Editing a minibinder against a trehalase family glycosidase

The target was a trehalase family glycosidase from Gammaproteobacteria.

Target sequence: DGTLLNRYWDDRDTPRPESWVEDIATAKSNPNRPATEIYRDLRSAAASGWDFSSRWRDNPQQVNTLRTTSIVPVDLNSLMFKMEKILARASKAAGDNAIANQYETLANARQKGIEKYLWNDQQGWYADYDLKSHKVRNQLT

Starting binder sequence: GLKVLDNPPRYIDADSEEDIDSVFAQYAAHLGPHIELLASYLEKALESEEEPDEEAEDIERVVSALRGYLASRSQ

Folding the sequences together gives this model.
């Protein structure tokens, strides 16, 4: 249906220069995944500000299960919704109704996407969405 | 279906905390030609002093992130 939500994503798929040896070791410890995917997931987790939190891991005890780019984070999308609403209001107050309408439209579409994909109906709260399993995750965020 | 937008562009180095200025700095690269205009709209909103104190703090953080991004591009 064309719903758009954001994920943490780093364009680079190589080991981090500041943690080169460690990132290579992490990739080698999980040979079932391409190393470039693991490097990107590690970089994306660092860019998220959560670093290698259990939030991104299939196994909380093992960093090599980190799948940051396969997870749609509820907090990122909620903050982007807040940002879009702020921008719409400021643009409208400044008299720029065209830009205000653009951001109001984006905010409304994001709100609907958050409600559709990120609401954990069984637990009664919002949570991250797993792009591989197509299910909301059980972890609090 | 669900389509996923990648966020952030590489240049943004966020701290470990999740807050609006960190997320907005990561999003700023996707704002394209609107960045200076939006920063000016937010600054005008702050000057009007009609915003609640809590929202004004968020707006100040967003303006700082946008102005930082714009300054980094001048290099």
């Amino acid at each position: 249906d064309g719903t758009l939500l954001n994920r943490y994503w780093d364009d680079r798929d190589t080991p981090r220069p500041e943690s080169w040896v460690e990132d290579i070791a992490t990739a080698k410890s999980n040979p079932n995944r391409p190393a470039t995917e693991i490097y990107r997931d590690l970089r994306s987790a660092a860019a998220s500000g959560w670093d290698f939190s259990s939030r991104w891991r299939d196994n909380p005890q093992q960093v090599n299960t980190l799948r940051t780019t396969s997870i749609v984070p509820v907090d990122l999308n909620s903050l982007m919704f807040k940002m879009e609403k702020i921008l719409a209001r400021a643009s409208k107050a400044a008299g720029d109704n065209a830009i205000a309408n653009q951001y109001e439209t984006l905010a409304n579409a994001r709100q609907k996407g958050i409600e559709k994909y990120l609401w954990n109906d069984q637990q009664g709260w919002y949570a991250d969405y797993d792009l591989k399993s197509h299910k909301v995750r059980n972890q609090l965020t | 279906g669900l389509k996923v937008l990648d966020n952030p562009p590489r240049y943004i180095d966020a701290d470990s905390e999740e807050d609006i200025d960190s997320v907005f700095a990561q999003y700023a690269a996707h704002l394209g030609p609107h960045i200076e205009l939006l920063a000016s709209y937010l600054e005008k909103a702050l000057e009007s002093e009609e915003e609640p104190d809590e929202e004004a703090e968020d707006i100040e953080r967003v303006v700082s992130a946008l102005r930082g991004y714009l300054a980094s591009r001048s290099q």

The structures and effects on binding described here are a computational model's presumably sensible guesses, and none was measured.

1. The first candidate combined L2I, E51R and D58N, and the predicted effect was negative. The edits reshaped a hydrophobic loop residue, reversed a charge in another loop and removed a charge from helix 3. Neither this candidate nor the starting binder could be placed reliably on the target, so contacts offered no explanation. The starting binder remained the parent sequence.

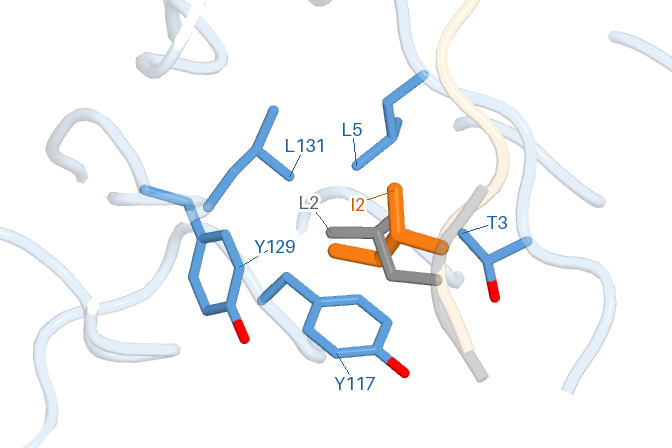
The L2I edit, with the old side chain in gray, the new one in orange, and target Thr3, Leu5, Tyr117, Tyr129 and Leu131 in blue. Here and below, any dashes link polar atoms that lie close in one sampled model; the discussion ignores those that don't recur across predictions.

2. D6N, in strand 1, had a positive predicted effect. The binder now took up a defined position, with its Asn6 hydrogen bonding to target Arg7 and resting against target Trp9. Asparagine is nearly the same shape as aspartate but is neutral and can donate hydrogen bonds, which may have suited a site beside an aromatic ring. This candidate became the parent sequence.

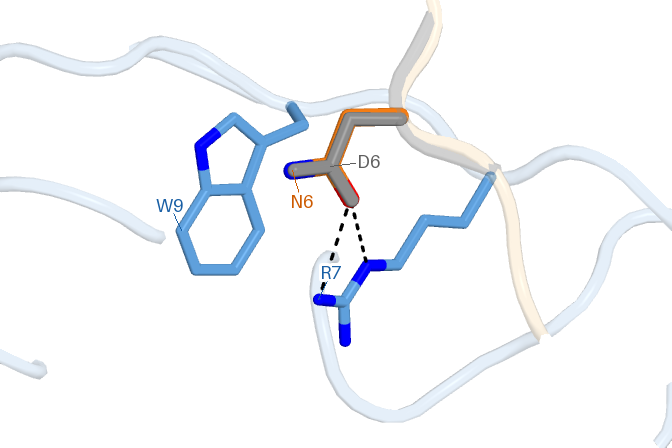
D6N with target Arg7 and Trp9.

3. For F24Y, L38Q and Y41W together, the predicted effect was negative. In the parent sequence, Phe24 of helix 1 lay against target Met83. On helix 2, Leu38 met target Leu87 and Tyr103, while Tyr41 lay along target Ala90, Ser91 and Ala94 and hydrogen bonded to target Asp96. The candidate had no reliable placement and was dropped. Added polarity at hydrophobic contacts or the bulk of tryptophan could have been responsible.

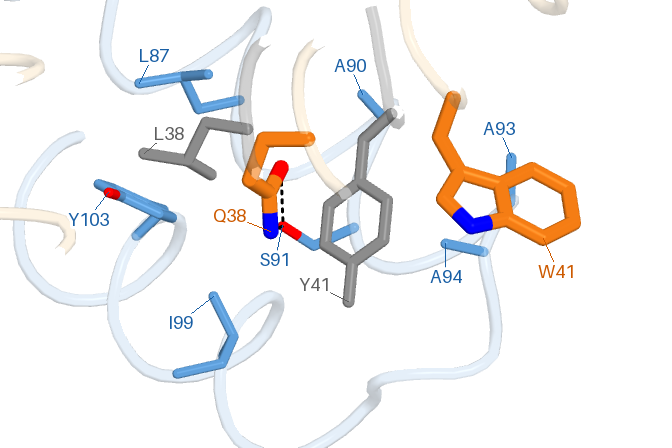
Y41W and L38Q with target residues including Leu87, Ala90, Ala94 and Tyr103.

4. The predicted effect of Y11R was neutral. The binder's loop residue Tyr11 had touched target Ala46, whereas arginine found no lasting partner. Elsewhere, binder Leu31 gained contact with target Leu87. The tyrosine's contact may have been minor, or its loss offset, and the edit was not kept.

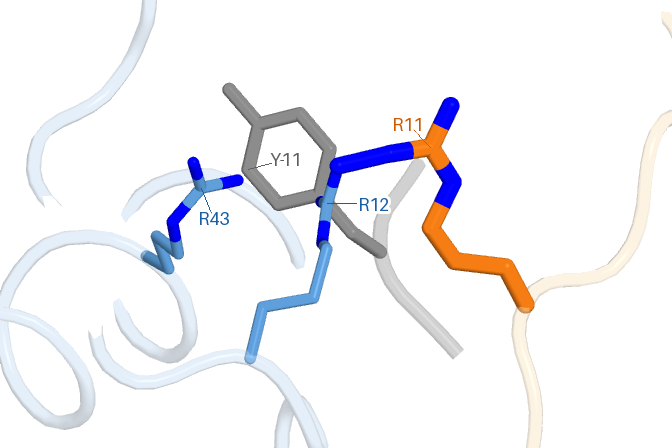
Y11R with target Arg12 and Arg43, the old binder superimposed on the new pose.

5. Combining L2I, P9Q and E18K gave a negative predicted effect. Of these binder loop residues, Leu2 had nestled among target Thr3, Leu5, Tyr117 and Tyr129, Pro9 had touched target Asp10, and Glu18 had lacked a regular partner. The candidate could not be positioned with confidence, perhaps because leucine's shape or proline's rigidity mattered. The parent sequence stood.

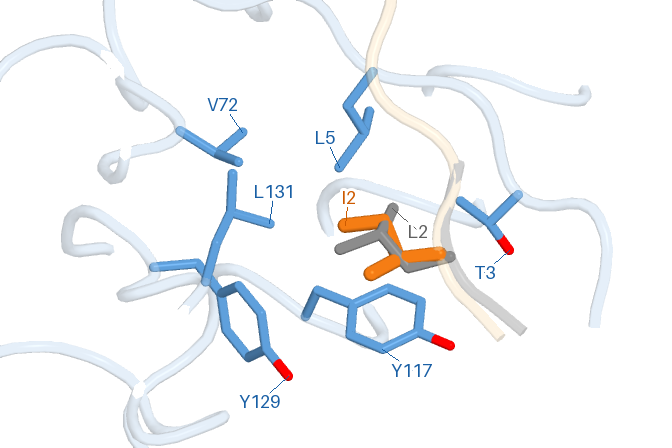
L2I with target residues including Thr3, Leu5, Tyr117 and Tyr129.

6. Y41F was tried alone, and its predicted effect was negative. Phenylalanine kept the ring that had lain along the target helix but lacked the hydroxyl, and the binder lost its defined placement. This suggested that the hydrogen bond from binder Tyr41 to target Asp96 helped to locate helix 2. Tyrosine was retained.

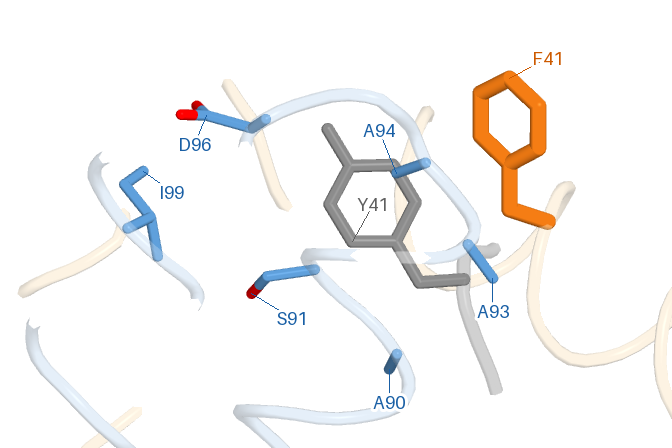
Y41F with target Ala90, Ser91, Ala93, Ala94, Asp96 and Ile99.

7. A strongly negative predicted effect followed L2V, L5G and D58N. Binder Leu5 had touched target Leu4 and Asn6 and paired its backbone with target Leu5 and Arg7, while binder Asp58 had formed a salt bridge with target Lys82. No dependable complex emerged, and the edits were discarded. Glycine may have loosened strand 1, though the lost charge or valine's shorter reach toward target Tyr117 and Tyr129 could also have contributed.

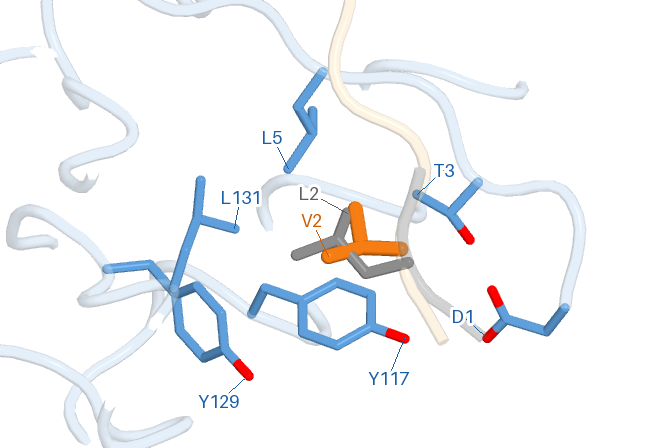
L2V with target residues including Thr3, Leu5, Tyr117 and Tyr129.

8. With N7L, S22R and E57R, the predicted effect was strongly positive. In strand 1, Leu7 kept the backbone pairing with target Arg7 and the contact with target Leu76, adding a backbone hydrogen bond to target Trp9 and contact with target Met80. On helix 1, Arg22 reached target Gly49 where serine had lacked a partner. Position 57 on helix 3 had no lasting contact before or after. Binder Phe24 and Leu31 also gained contacts with target Lys82 and Leu87, respectively. Leucine plausibly suited its hydrophobic neighbors better than asparagine, although no edit was isolated. All three entered the parent sequence.

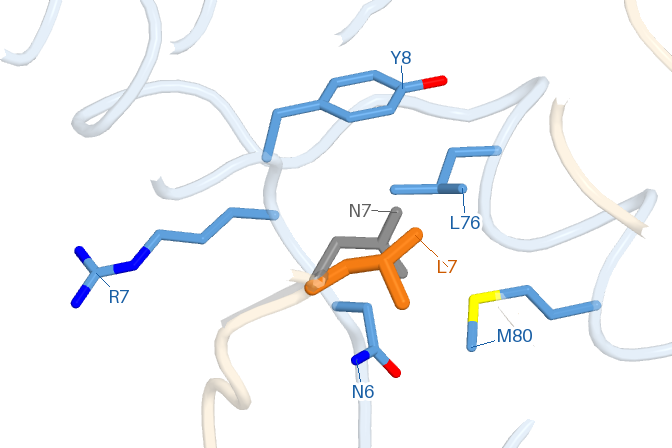
N7L with target Asn6, Arg7, Tyr8, Leu76 and Met80.

9. L7H had a strongly negative predicted effect. Where leucine had rested against target Leu76 and Met80, histidine introduced a rigid, polar ring, and the binder no longer settled into a clear position. Since the smaller asparagine had allowed one, shape probably mattered alongside polarity. Leucine stayed.

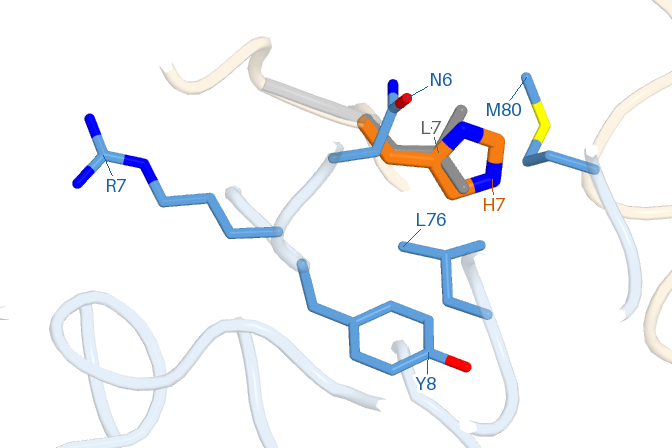
L7H with target Asn6, Arg7, Tyr8, Leu76 and Met80.

10. The candidate carrying F24R, A28Q and L37V showed a negative predicted effect. On helix 1, Phe24 had covered target Lys82 and Met83, and Ala28 had grazed that methionine, but neither replacement held a contact. The binder shifted: its Val37 met target Leu87, whereas leucine had skimmed target Asp96 and Ile99, and its Asp15 formed a salt bridge with target Arg12. These gains apparently could not replace the hydrophobic contacts of helix 1, including that of Ile20 with target Leu79. The parent sequence was unchanged.

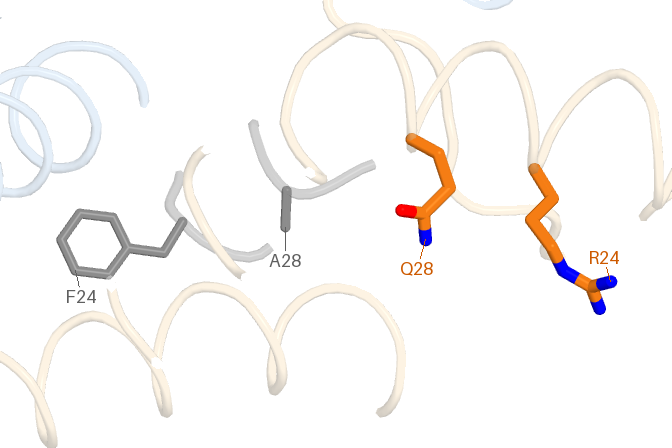
F24R and A28Q, the old binder superimposed on the new pose, with no target residue near enough to draw.

11. For L5T, N6E and E55Y, the predicted effect was strongly negative. Binder Leu5 had leaned on target Leu4, binder Asn6 had engaged target Arg7 and Trp9, and Glu55 of helix 3 had formed a salt bridge with target Arg89. The candidate lacked a reliable placement and was set aside. An acid at position 6 echoed the starting binder, but its share of the damage could not be separated.

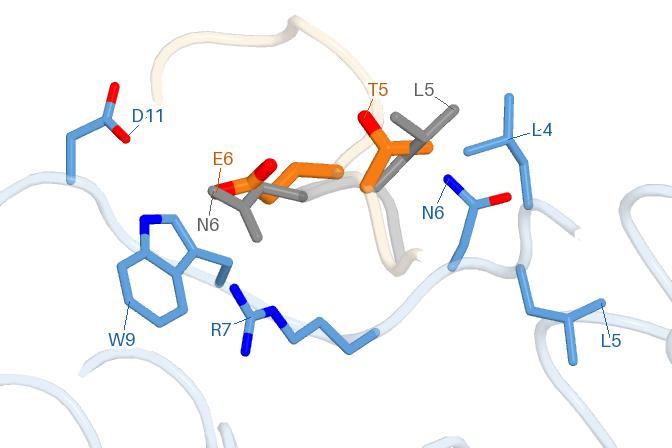
L5T and N6E with target Leu4, Leu5, Asn6, Arg7, Trp9 and Asp11.

12. On its own, K3Q produced a strongly negative predicted effect. Glutamine preserved the backbone pairing of strand 1 with target Thr3 and Leu5 and added contact with target Leu4. Farther away, binder Arg22, Phe24 and Gln26 lost their respective contacts with target Gly49, Lys82 and Ala47. The local contacts did not explain the result, and the candidate was dropped.

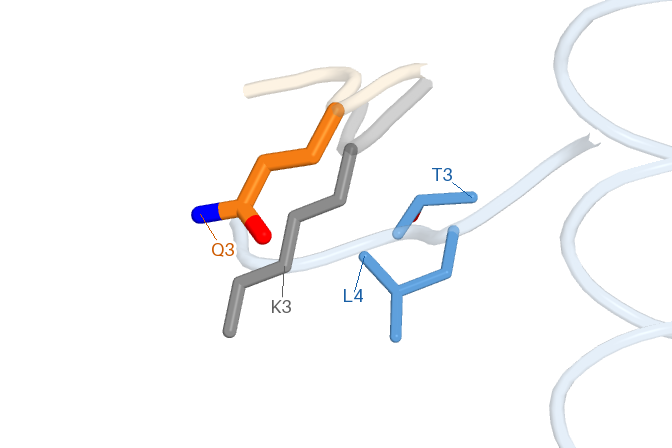
K3Q with target Thr3 and Leu4.

13. Together, R22S, H34D and L42A were roughly neutral in predicted effect. Binder Ser22 gave up the contact with target Gly49, and the loop residue Asp34 only brushed target Ile99, on which histidine had rested. On helix 2, Ala42 merely grazed target Ala90, where leucine had engaged both it and target Leu87. New contacts from binder Leu37 to target Ile99 and binder Ala45 to target Ala90 may have compensated. The parent sequence was kept.

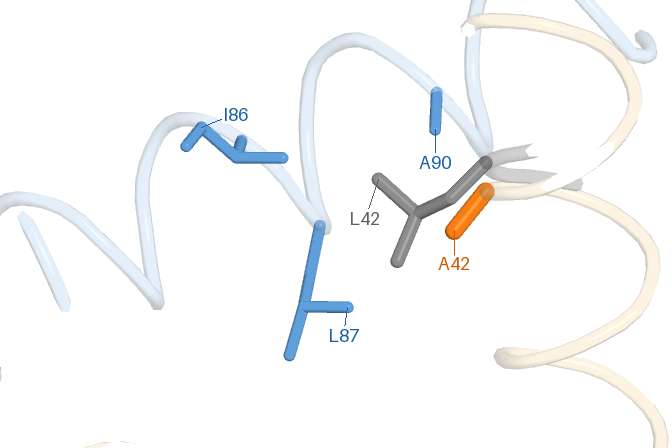
L42A with target Ile86, Leu87 and Ala90.

14. The predicted effect of K3A, Y27L and L42A was strongly negative. Tyr27 of helix 1 had lain across target Met80, Met83 and Glu84 and hydrogen bonded to that glutamate, which a leucine side chain cannot do. The candidate had no trustworthy placement and was discarded. Because L42A had been tolerated in other company, the loss of binder Tyr27 or Lys3 seemed the likelier cause.

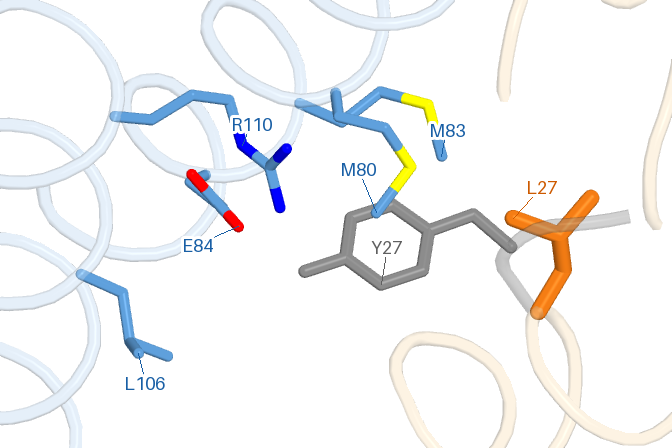
Y27L with target Met80, Met83, Glu84, Leu106 and Arg110.

15. Combining K3Q, L5R and A45L gave a strongly positive predicted effect. Binder Gln3 and Arg5 kept their predecessors' strand contacts, with arginine still lying against target Leu4. On helix 2, Leu45 reached target Arg89 and Ala90, where alanine had made no lasting contact. Binder Glu49 gained a salt bridge with target Arg89, and binder Arg22 a hydrogen bond to target Tyr8. The larger leucine may have filled a gap, and Arg5 may have restored the positive charge removed by K3Q, which had been harmful alone. Neither idea was tested separately. This candidate became the parent sequence.

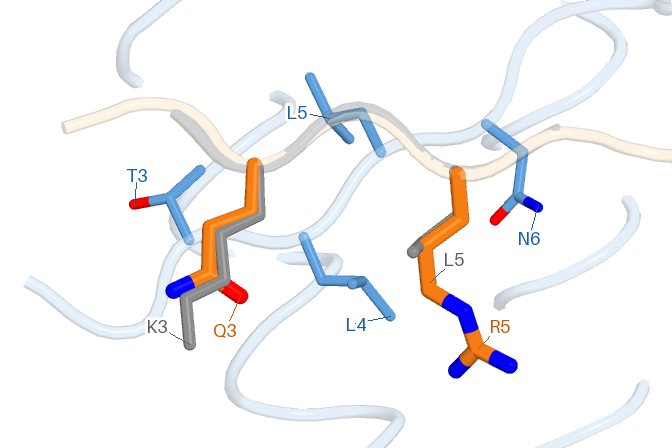
L5R and K3Q with target Thr3, Leu4, Leu5 and Asn6.

16. I20Y, on helix 1, had a strongly negative predicted effect. Like isoleucine, tyrosine touched target Leu79, but binder Phe24, Leu7 and Arg22 lost their respective contacts with target Leu79, Met80 and Tyr8. The larger ring probably disturbed the surrounding fit, and isoleucine was retained.

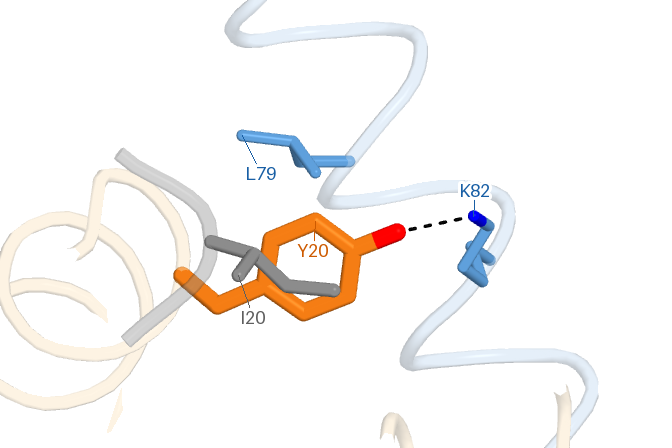
I20Y with target Leu79 and Lys82.

17. With E18S, F24M and E49L, the predicted effect was negative. Binder position 18 remained without a partner. Binder Met24 touched only target Met83, whereas phenylalanine had also spanned target Leu79 and Lys82, and the loop residue Leu49 traded the salt bridge with target Arg89 for a glancing contact. Binder Leu7, Ile20 and Tyr27 lost contacts too. Either the missing ring or the missing charge could have accounted for this, and the edits were dropped.

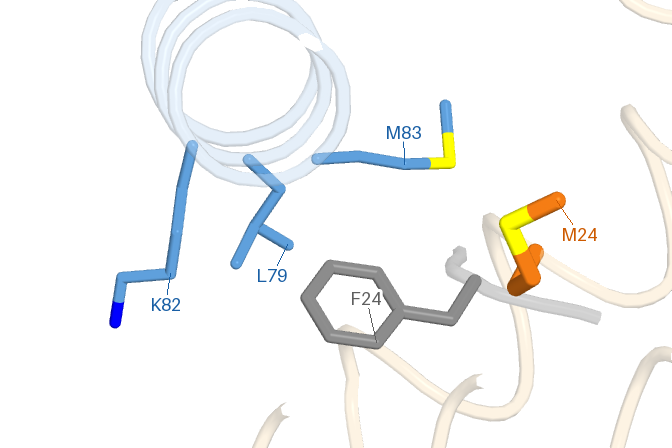
F24M with target Leu79, Lys82 and Met83.

18. The predicted effect of I20E was strongly negative. Glutamate still touched target Leu79 and added a salt bridge with target Lys82, but binder Phe24 lost contact with both, and binder Arg22 lost its hydrogen bond to target Tyr8. As with tyrosine, the disturbance to neighboring contacts seemed to outweigh any local gain. The edit was not kept.

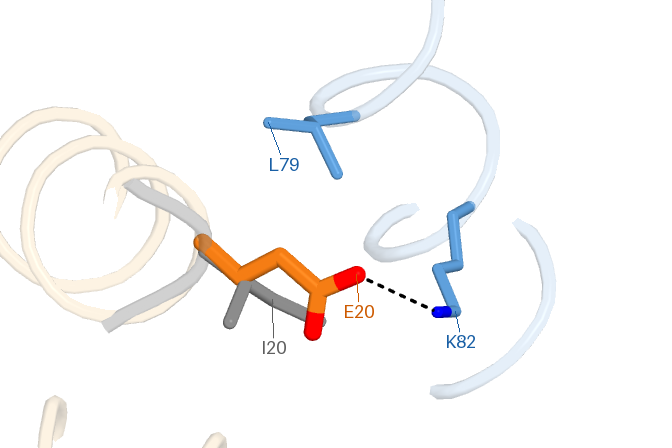
I20E with target Leu79 and Lys82.

The best design overall was candidate 15, which differed from the start by K3Q, L5R, D6N, N7L, S22R, A45L and E57R. Their combined predicted effect was strongly positive, and the interface was modelled with confidence.

Final binder sequence: GLQVRNLPPRYIDADSEEDIDRVFAQYAAHLGPHIELLASYLEKLLESEEEPDEEARDIERVVSALRGYLASRSQ

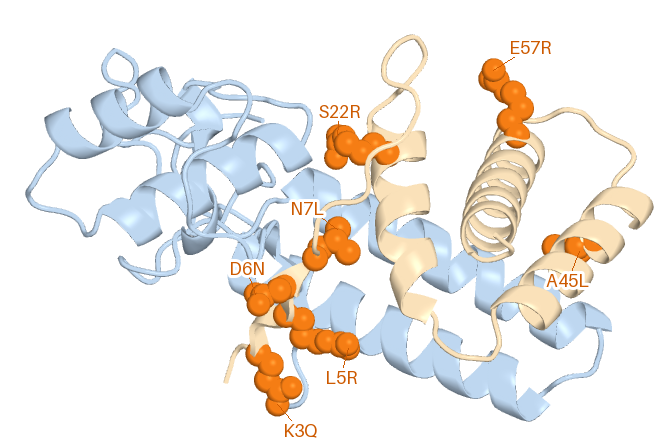
The whole final complex, with the target in pale blue, the binder in pale orange and the side chains that differ from the start as orange spheres.

The predictions favored a binder whose strand paired with the backbone of target Thr3, Leu5, Arg7 and Trp9. Along that stretch, they preferred neutral asparagine to an acid at binder position 6, and leucine at position 7 against target Leu76 and Met80. Less directly, they supported leucine at position 2 and a positive charge at position 3 or 5. Candidates with glycine or threonine at position 5 fared poorly, though always alongside other edits.

Along the target helix, the favored binder set aliphatic Ile20 and aromatic Phe24 against target Leu79 to Met83, and leucines at positions 38 and 45 against target Leu87 to Ala90. Its Tyr27 and Tyr41 combined ring contacts with hydrogen bonds to target Glu84 and Asp96, while its Glu49, Glu55 and Asp58 complemented target Arg89 and Lys82. Of these, only positions 20 and 41 were tested alone. The predictions argued against histidine at position 7, a bulky ring or an acid at position 20, and removing the hydroxyl at position 41, and they did not reward a new salt bridge that came at the expense of hydrophobic contacts.